# A nanobody against the strand and helix face of a putative bacterial endonuclease

The surface this nanobody covered on its target, a putative bacterial endonuclease, was made of a stretch of β-strand and the helices beside it. It mixed exposed backbone and nonpolar side chains with several glutamates and arginines.

The target sequence: MFTVYVLHCPSYNKIYIGFTSDLESRLKSHNIFASKGWTIKFRPWVLIYTEEYTSKAEAMKREKNFKGAKGRAEIWNMIKLRKDN

The starting nanobody: QVQLQESGGGLVQAGGSLRLSCAASGRTDRIIYMGWFRQAPGKEREFVTAIMRSEGYANYADSVKGRFTISRDNAKNTAYLQMNSLKPEDTAVYYCAGGAYGNWRKAESYDYWGQGTQVTVSS

Modelled complex:
């Protein structure tokens, strides 16, 4: 099973979109254990959205589409609604 | 507040088709994705399909892939579910739902629900 996920960093107001076969491990890497990469600069990260796929190919395609202009706009709308609630 | 109203349910013979509509009104800016769930007698409510309203990306339960198609018309704040090659096991109350975050395959992630429309597929 593969998870497409969206993270939000409230402190720097950044988003990150990825996919993984092990969401718990990946979240710990982003927030705690990784020593390199872009996401360590903006800790802590909050998980705000997920989608599950049985196919890696579907998850990869969805991640790519989600990173496009329309997908990012939807994510920012999610963040706005989450904040208002 | 958001109001969701389903229409298009009914009785159809196996192999037939139906088209469901879900019209959203009120604070529709609160809905990022719209979905359909169904509940057959004695079973738990299950995910059927969902669509992201802005980008139009859709997701389907394995049991309906290739037979059902979700679409939306944002000018009308309406989602549609085209159901083809219907089977008796598709018999259920179909619920439209709207949500914004969490996981669109999970009923718990949906904040707004319609009243449901009955779909009955006779053999």
């Amino acid at each position: 099973m593969f998870t497409v996920y969206v993270l939000h960093c409230p402190s720097y107001n950044k988003i990150y979109i990825g996919f993984t076969s092990d969401l718990e491990s990946r979240l710990k890497s982003h927030n705690i254990f990784a020593s390199k990469g872009w996401t360590i600069k903006f800790r802590p990260w909050v998980l705000i959205y997920t989608e599950e796929y049985t196919s890696k190919a579907e998850a990869m395609k969805r991640e790519k589409n989600f990173k496009g202009a329309k997908g990012r706009a939807e994510i920012w709308n999610m963040i706005k609604l989450r904040k208002d609630n | 507040q958001v109001q969701l109203q389903e229409s298009g349910g009914g009785l159809v013979q196996a192999g037939g088709s139906l088209r469901l509509s879900c019209a959203a009104s009120g604070r529709t800016d609160r809905i990022i994705y719209m979905g359909w769930f169904r509940q057959a007698p004695g079973k738990e409510r299950e995910f059927v399909t969902a669509i992201m309203r802005s980008e139009g990306y859709a997701n389907y339960a394995d049991s309906v892939k290739g037979r059902f198609t979700i679409s939306r018309d944002n000018a009308k704040n309406t989602a549609y579910l085209q159901m083809n090659s219907l089977k008796p096991e598709d018999t259920a109350v179909y619920y439209c739902a709207g949500g914004a975050y969490g996981n669109w395959r999970k009923a718990e992630s949906y904040d707004y629900w319609g009243q449901g429309t009955q779909v009955t597929v006779s053999s």

Every structure and outcome here was computed rather than measured, each effect resting on a model's assessment of the interface. Residues are numbered sequentially along each chain, without an antibody numbering scheme.

At the start, the binder's CDR1 laid I32 against the target helix carrying E74, N77, M78 and L81. In CDR2, E55 formed a salt bridge with target R62, while CDR3 ran along the target strand from I48 to E52. A script chose the swaps, and each mutant was made from and compared with the incumbent, the best design up to that point.

## CDR2 and CDR3 around the target strand

Once Y57D was introduced in CDR2, the predicted interaction with the target weakened. The tyrosine had hydrogen-bonded to target Y53 and rested against target R62, whereas the aspartate mutant could not be placed with confidence. An acid might seem a natural partner for arginine, but aspartate is short and lacks the flat ring that probably supported R62.

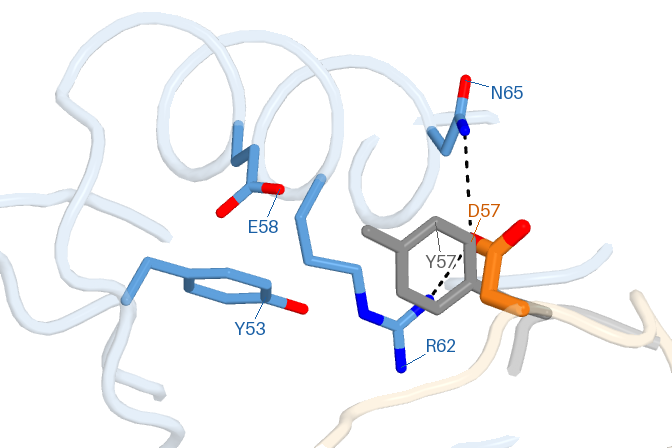
Y57D beside target Y53, E58, R62 and N65, with the old side chain gray, the new one orange and target residues blue, as in all the close-ups. Only one of the repeated predictions is pictured each time, with dashes for its possible hydrogen bonds; the description keeps to bonds found in a majority of the models.

With A100G made in CDR3, recognition of the target was predicted to deteriorate. The alanine had only grazed target M78 and L81, yet without its methyl group no reliable pose emerged. Glycine frees the backbone, so the cost may have come from a looser loop.

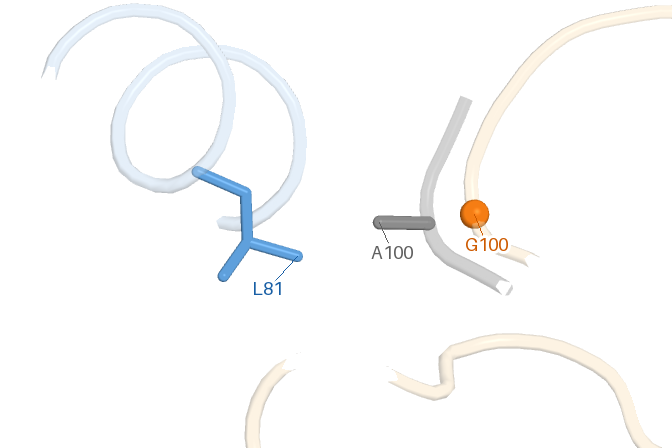
A100G, shown with target L81.

Following N59L in CDR2, the binder was expected to bind more weakly. The asparagine had just reached target Y53, and the leucine left the pose uncertain. So marginal a contact explained little, and the asparagine stayed.

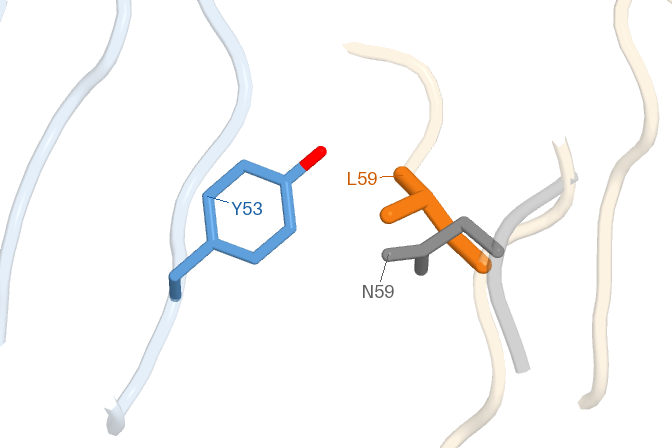
N59L, shown with target Y53.

Once G102Y was introduced in CDR3, the modelled interaction weakened. The glycine had formed backbone-to-backbone hydrogen bonds with target I48 and T50, and the tyrosine mutant had no dependable docking. Such pairing brings the main chains close together, and a large ring probably either did not fit or disfavored the required backbone shape.

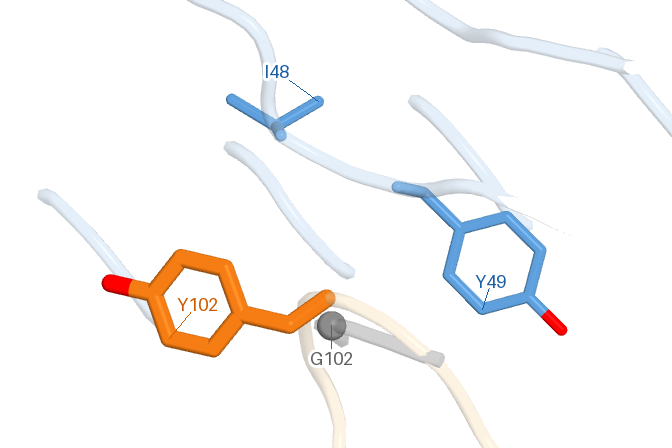
G102Y, shown with target I48 and Y49.

When R105E was made in CDR3, predicted recognition improved, and the mutant became the incumbent. The arginine had hardly touched target E52, and the glutamate put a like charge near it, so local electrostatics did not explain the gain. Elsewhere, binder S54 gained a backbone hydrogen bond to target E74, and binder Y101 gained packing on target M78 and a hydrogen bond to the backbone of target R82. Binder N103 lost its hydrogen bond to target E52. The binder may simply have settled better against the helix.

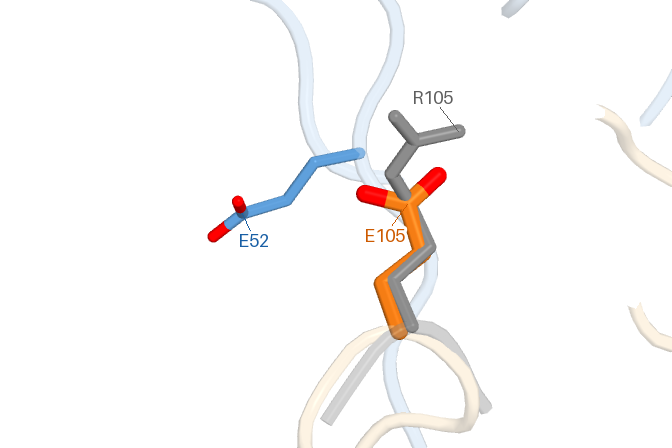
R105E, shown with target E52.

## The helix from E74 to R82 and the neighboring strand

Following D29L in CDR1, predicted binding was far weaker. The aspartate had only brushed target L81, and although leucine might look a better match for that residue, the mutant found no trustworthy pose. The aspartate's charge or polarity may have served the loop itself.

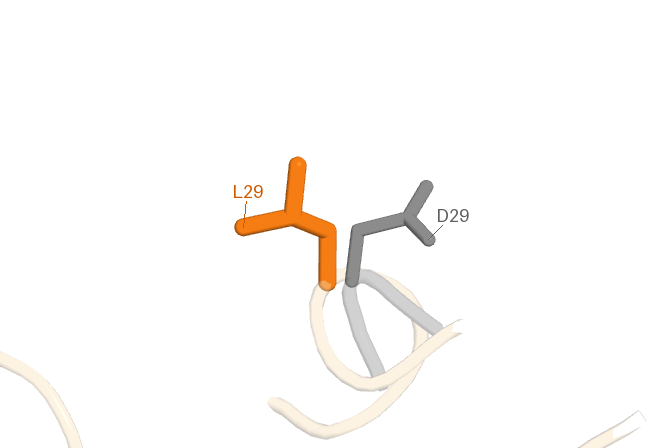
D29L, with no target residue close enough to be drawn.

Once Y101M was introduced in CDR3, the computed interaction weakened sharply. The tyrosine had packed against target M78, L81 and R82 and hydrogen-bonded to the backbone of M78 and R82. With methionine, the model could not settle on a complex. Methionine has neither ring nor hydroxyl, and this particular incumbent may have depended on them to hold its position.

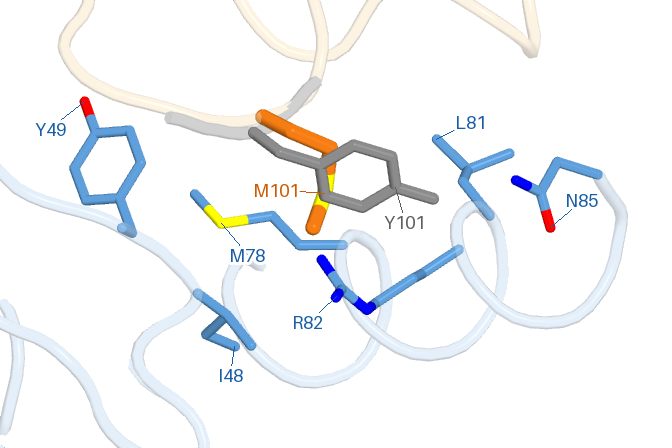
Y101M, shown with target I48, Y49, M78, L81, R82 and N85.

With N103H made in CDR3, recognition was predicted to deteriorate greatly. The asparagine had lain against target T50 and hydrogen-bonded to it, while the histidine gave no convincing pose. Histidine can also form hydrogen bonds, but its larger ring may have been a poor fit so near the paired backbones.

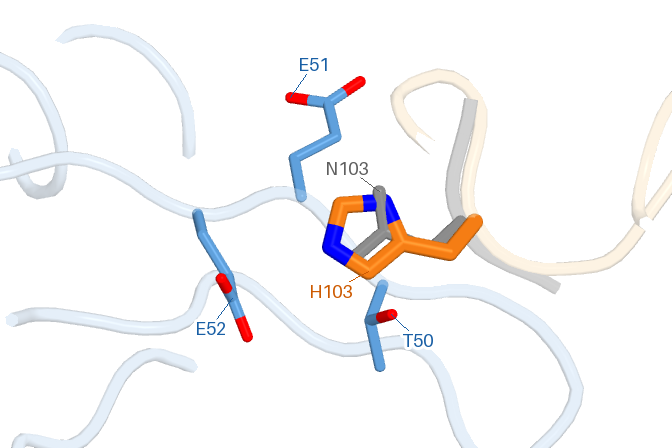
N103H, shown with target T50, E51 and E52.

Following S54L in CDR2, the binder was predicted to bind more strongly, and this mutant took over as the incumbent. The serine had offered only a backbone hydrogen bond to target E74. Leucine kept that bond and added packing on target A73 and E74. The gain plausibly came from covering nonpolar helix surface, which includes the carbon stem of a glutamate.

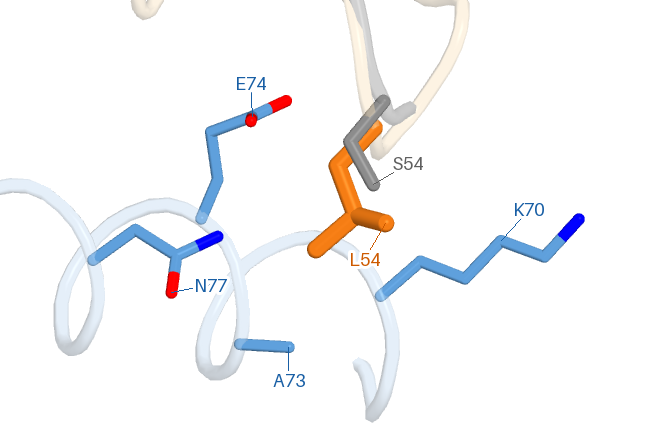
S54L, shown with target K70, A73, E74 and N77.

Once R30S was introduced in CDR1, the predicted interaction became much weaker. The arginine had lightly touched target L81 and N85, and the serine still grazed L81. The larger changes were distant: binder K65, in the framework, lost its salt bridge with target E58, and binder N103 lost its hydrogen bond and packing with target T50. This suggested that the arginine helped set the loop's shape or the binder's orientation.

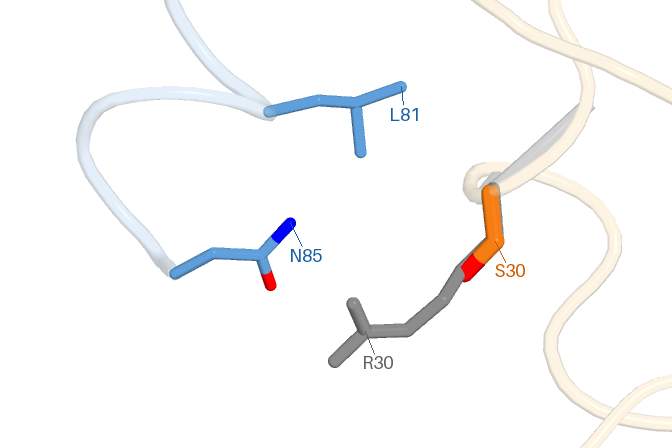
R30S, shown with target L81 and N85.

## The strand glutamates and R62

When N103V was made in CDR3, modelled recognition deteriorated severely. The asparagine had again been packed on and hydrogen-bonded to target T50, and the valine mutant could not be docked reliably. Valine is compact, but branched and nonpolar. Taken with the histidine result, this suggested that the position needed both the shape and the polarity of asparagine.

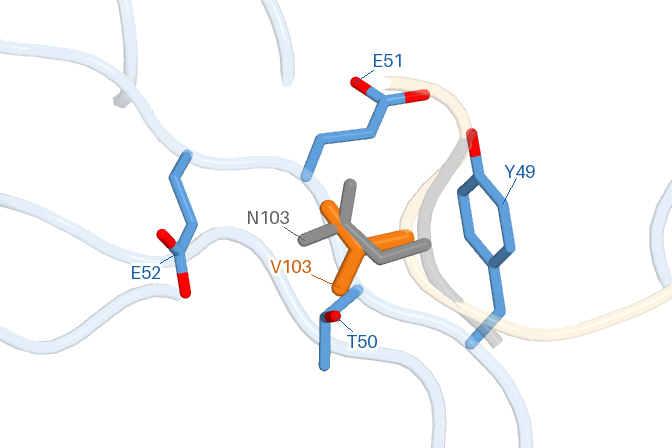
N103V laid onto the earlier design's pose, with target Y49, T50, E51 and E52.

Following W104R in CDR3, predicted binding was stronger, and the mutant became the new incumbent. Tryptophan had packed on target Y49 and E51, whereas arginine formed a salt bridge with E51. That pairing apparently outweighed the like charge of nearby target R62. The mutant also gave up binder E55's packing on target G71 and binder K65's salt bridge with target E58, so neither seemed essential.

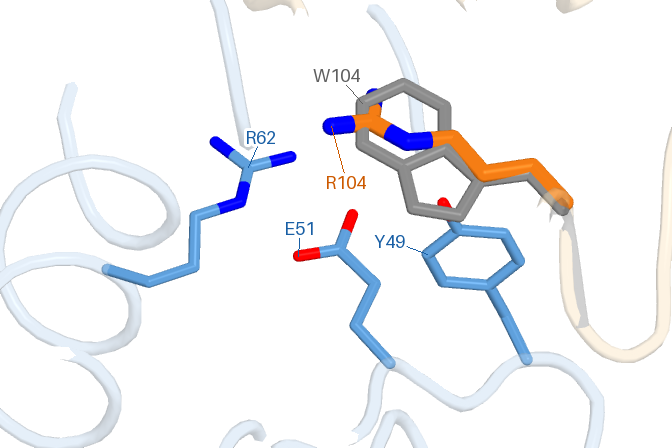
W104R, shown with target Y49, E51 and R62.

Once D29E was introduced in CDR1, the predicted interaction persisted about unaltered, and the incumbent was kept. Glutamate, like aspartate, only skimmed target L81. Set beside the leucine mutant, this hinted that an acidic or polar side chain mattered here more than its exact length.

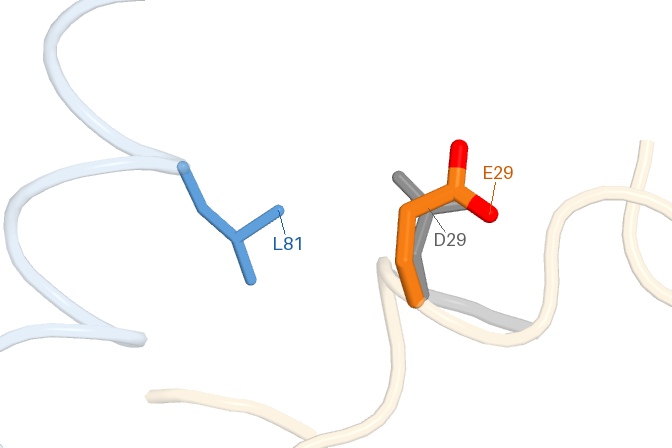
D29E, shown with target L81.

With Y57H made in CDR2, recognition was predicted to improve, and the swap was carried forward. By then the tyrosine was only packing on target R62, and histidine did the same, while binder R30 gained packing on target L81. Unlike aspartate, histidine preserved a flat ring against the arginine. Why the smaller ring did better was not evident from its own contacts.

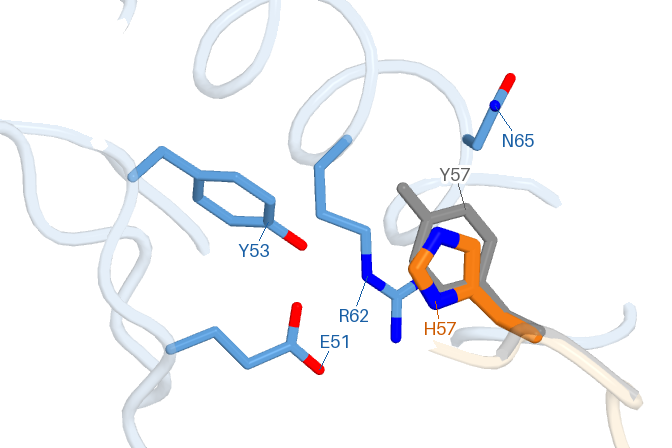
Y57H, shown with target E51, Y53, R62 and N65.

Following R104Y in CDR3, the binder was expected to bind more weakly. In this incumbent the arginine packed on and hydrogen-bonded to target Y49, besides its salt bridge with target E51. Tyrosine merely packed on both, much as tryptophan had. It removed the like charge near target R62, and binder N59 gained a hydrogen bond and packing with target Y53, though binder E55 lost contact with target F66. With both aromatics behind arginine, charge pairing with E51 looked the likeliest difference.

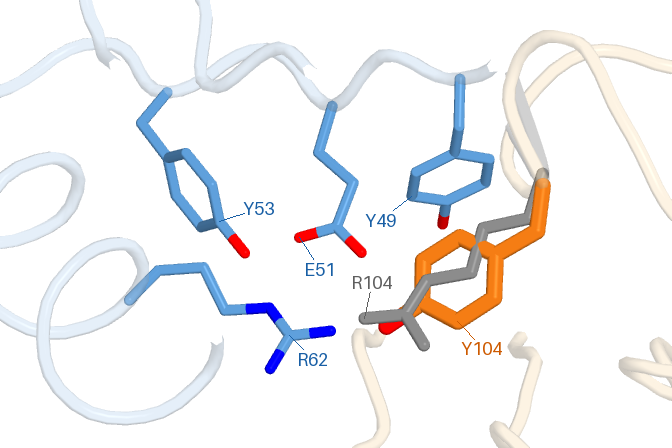
R104Y, shown with target Y49, E51, Y53 and R62.

## The two flanks of CDR3

Once Y101M was introduced again, now on an incumbent carrying L54, R104 and H57, the modelled interaction stayed about the same, and the swap was not adopted. The tyrosine's hydrogen bonds to the backbone of target M78 and R82 disappeared, as did its packing on L81. Methionine packed on target I48, M78 and R82, and binder R53 gained a backbone hydrogen bond to target E74. The intervening swaps may have secured the pose enough for nonpolar packing to suffice here.

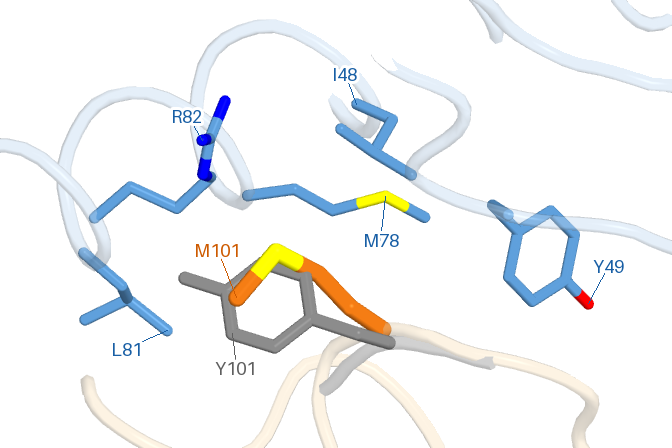
Y101M, shown with target I48, Y49, M78, L81 and R82.

When E105A was made, predicted recognition continued essentially unaltered, and the glutamate stayed. It had been only at the fringe of target E52, and alanine made no persistent contact with the target. The earlier benefit of R105E therefore probably owed more to removing arginine than to adding an acid.

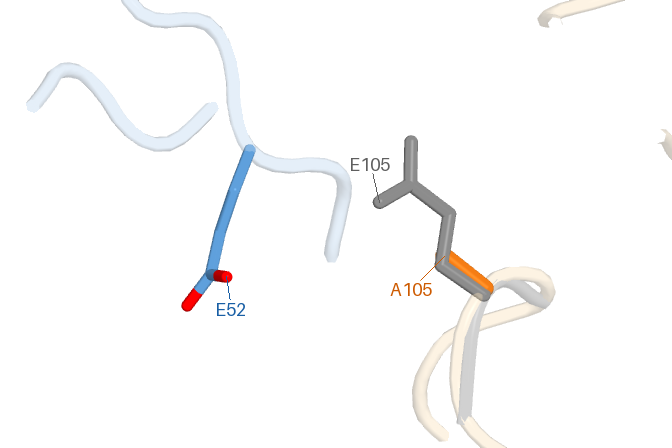
E105A, shown with target E52.

Following E105H, predicted binding was far weaker. Where glutamate had scarcely met target E52, histidine packed on target E51 and E52 and hydrogen-bonded to the backbone of E52. Binder N103 also gained a hydrogen bond to target E52, and binder R104 gained packing on target E51. However, binder R30 lost its packing on target L81, and binder E55 its packing on target F66. The added strand contacts may have drawn the binder away from the helices.

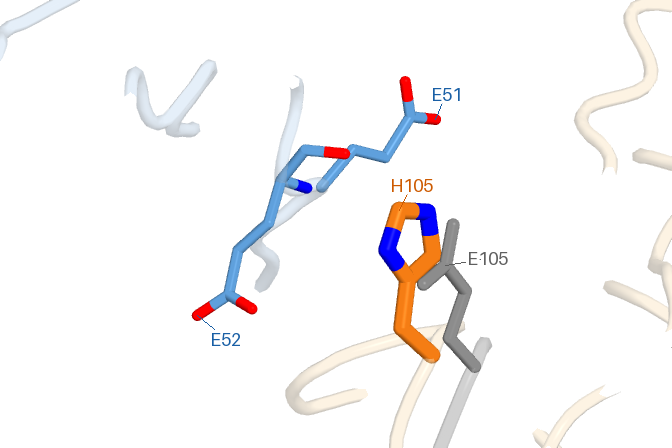
E105H, shown with target E51 and E52.

## The whole interface

The best design carried R105E, S54L, W104R and Y57H. Its interface was modelled with confidence, and its predicted binding was far better than that of the starting nanobody.

Its sequence: QVQLQESGGGLVQAGGSLRLSCAASGRTDRIIYMGWFRQAPGKEREFVTAIMRLEGHANYADSVKGRFTISRDNAKNTAYLQMNSLKPEDTAVYYCAGGAYGNREKAESYDYWGQGTQVTVSS

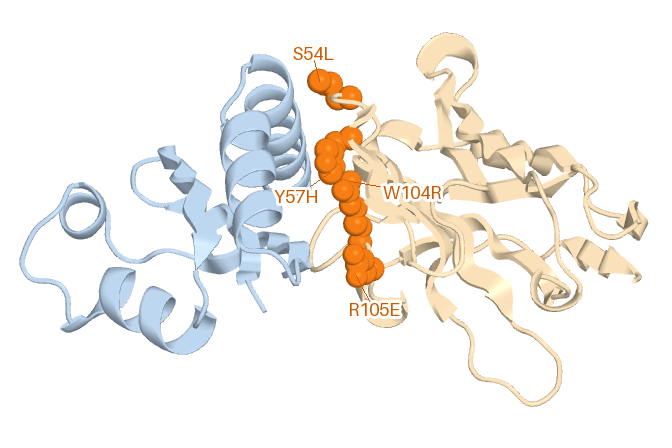
The final complex, with the target pale blue, the binder pale orange and the side chains that differ from the start as orange spheres.

Along the target strand, the predictions favored glycine at binder position 102, pairing with the backbone of I48 and T50, and arginine at 104, engaging Y49 and E51. On the helices, they favored leucine at binder position 54 over A73 and E74, and a ring at 57, preferably histidine, against R62. Binder position 101 covered target M78 and R82, with tyrosine the safer choice and methionine tolerated only in the later design. Binder I32, Y33, M52 and E55 completed the interface, including E55's salt bridge with target R62, but were never varied.

The predictions also favored keeping an acid at binder position 29, along with R30, N59, A100 and N103, although most had little direct contact and N103 was no longer among the final design's main contacts. They argued against aspartate at 57, bulk at 102, aromatics in place of R104, and arginine or histidine at 105, where glutamate or alanine did better while contributing almost no contact.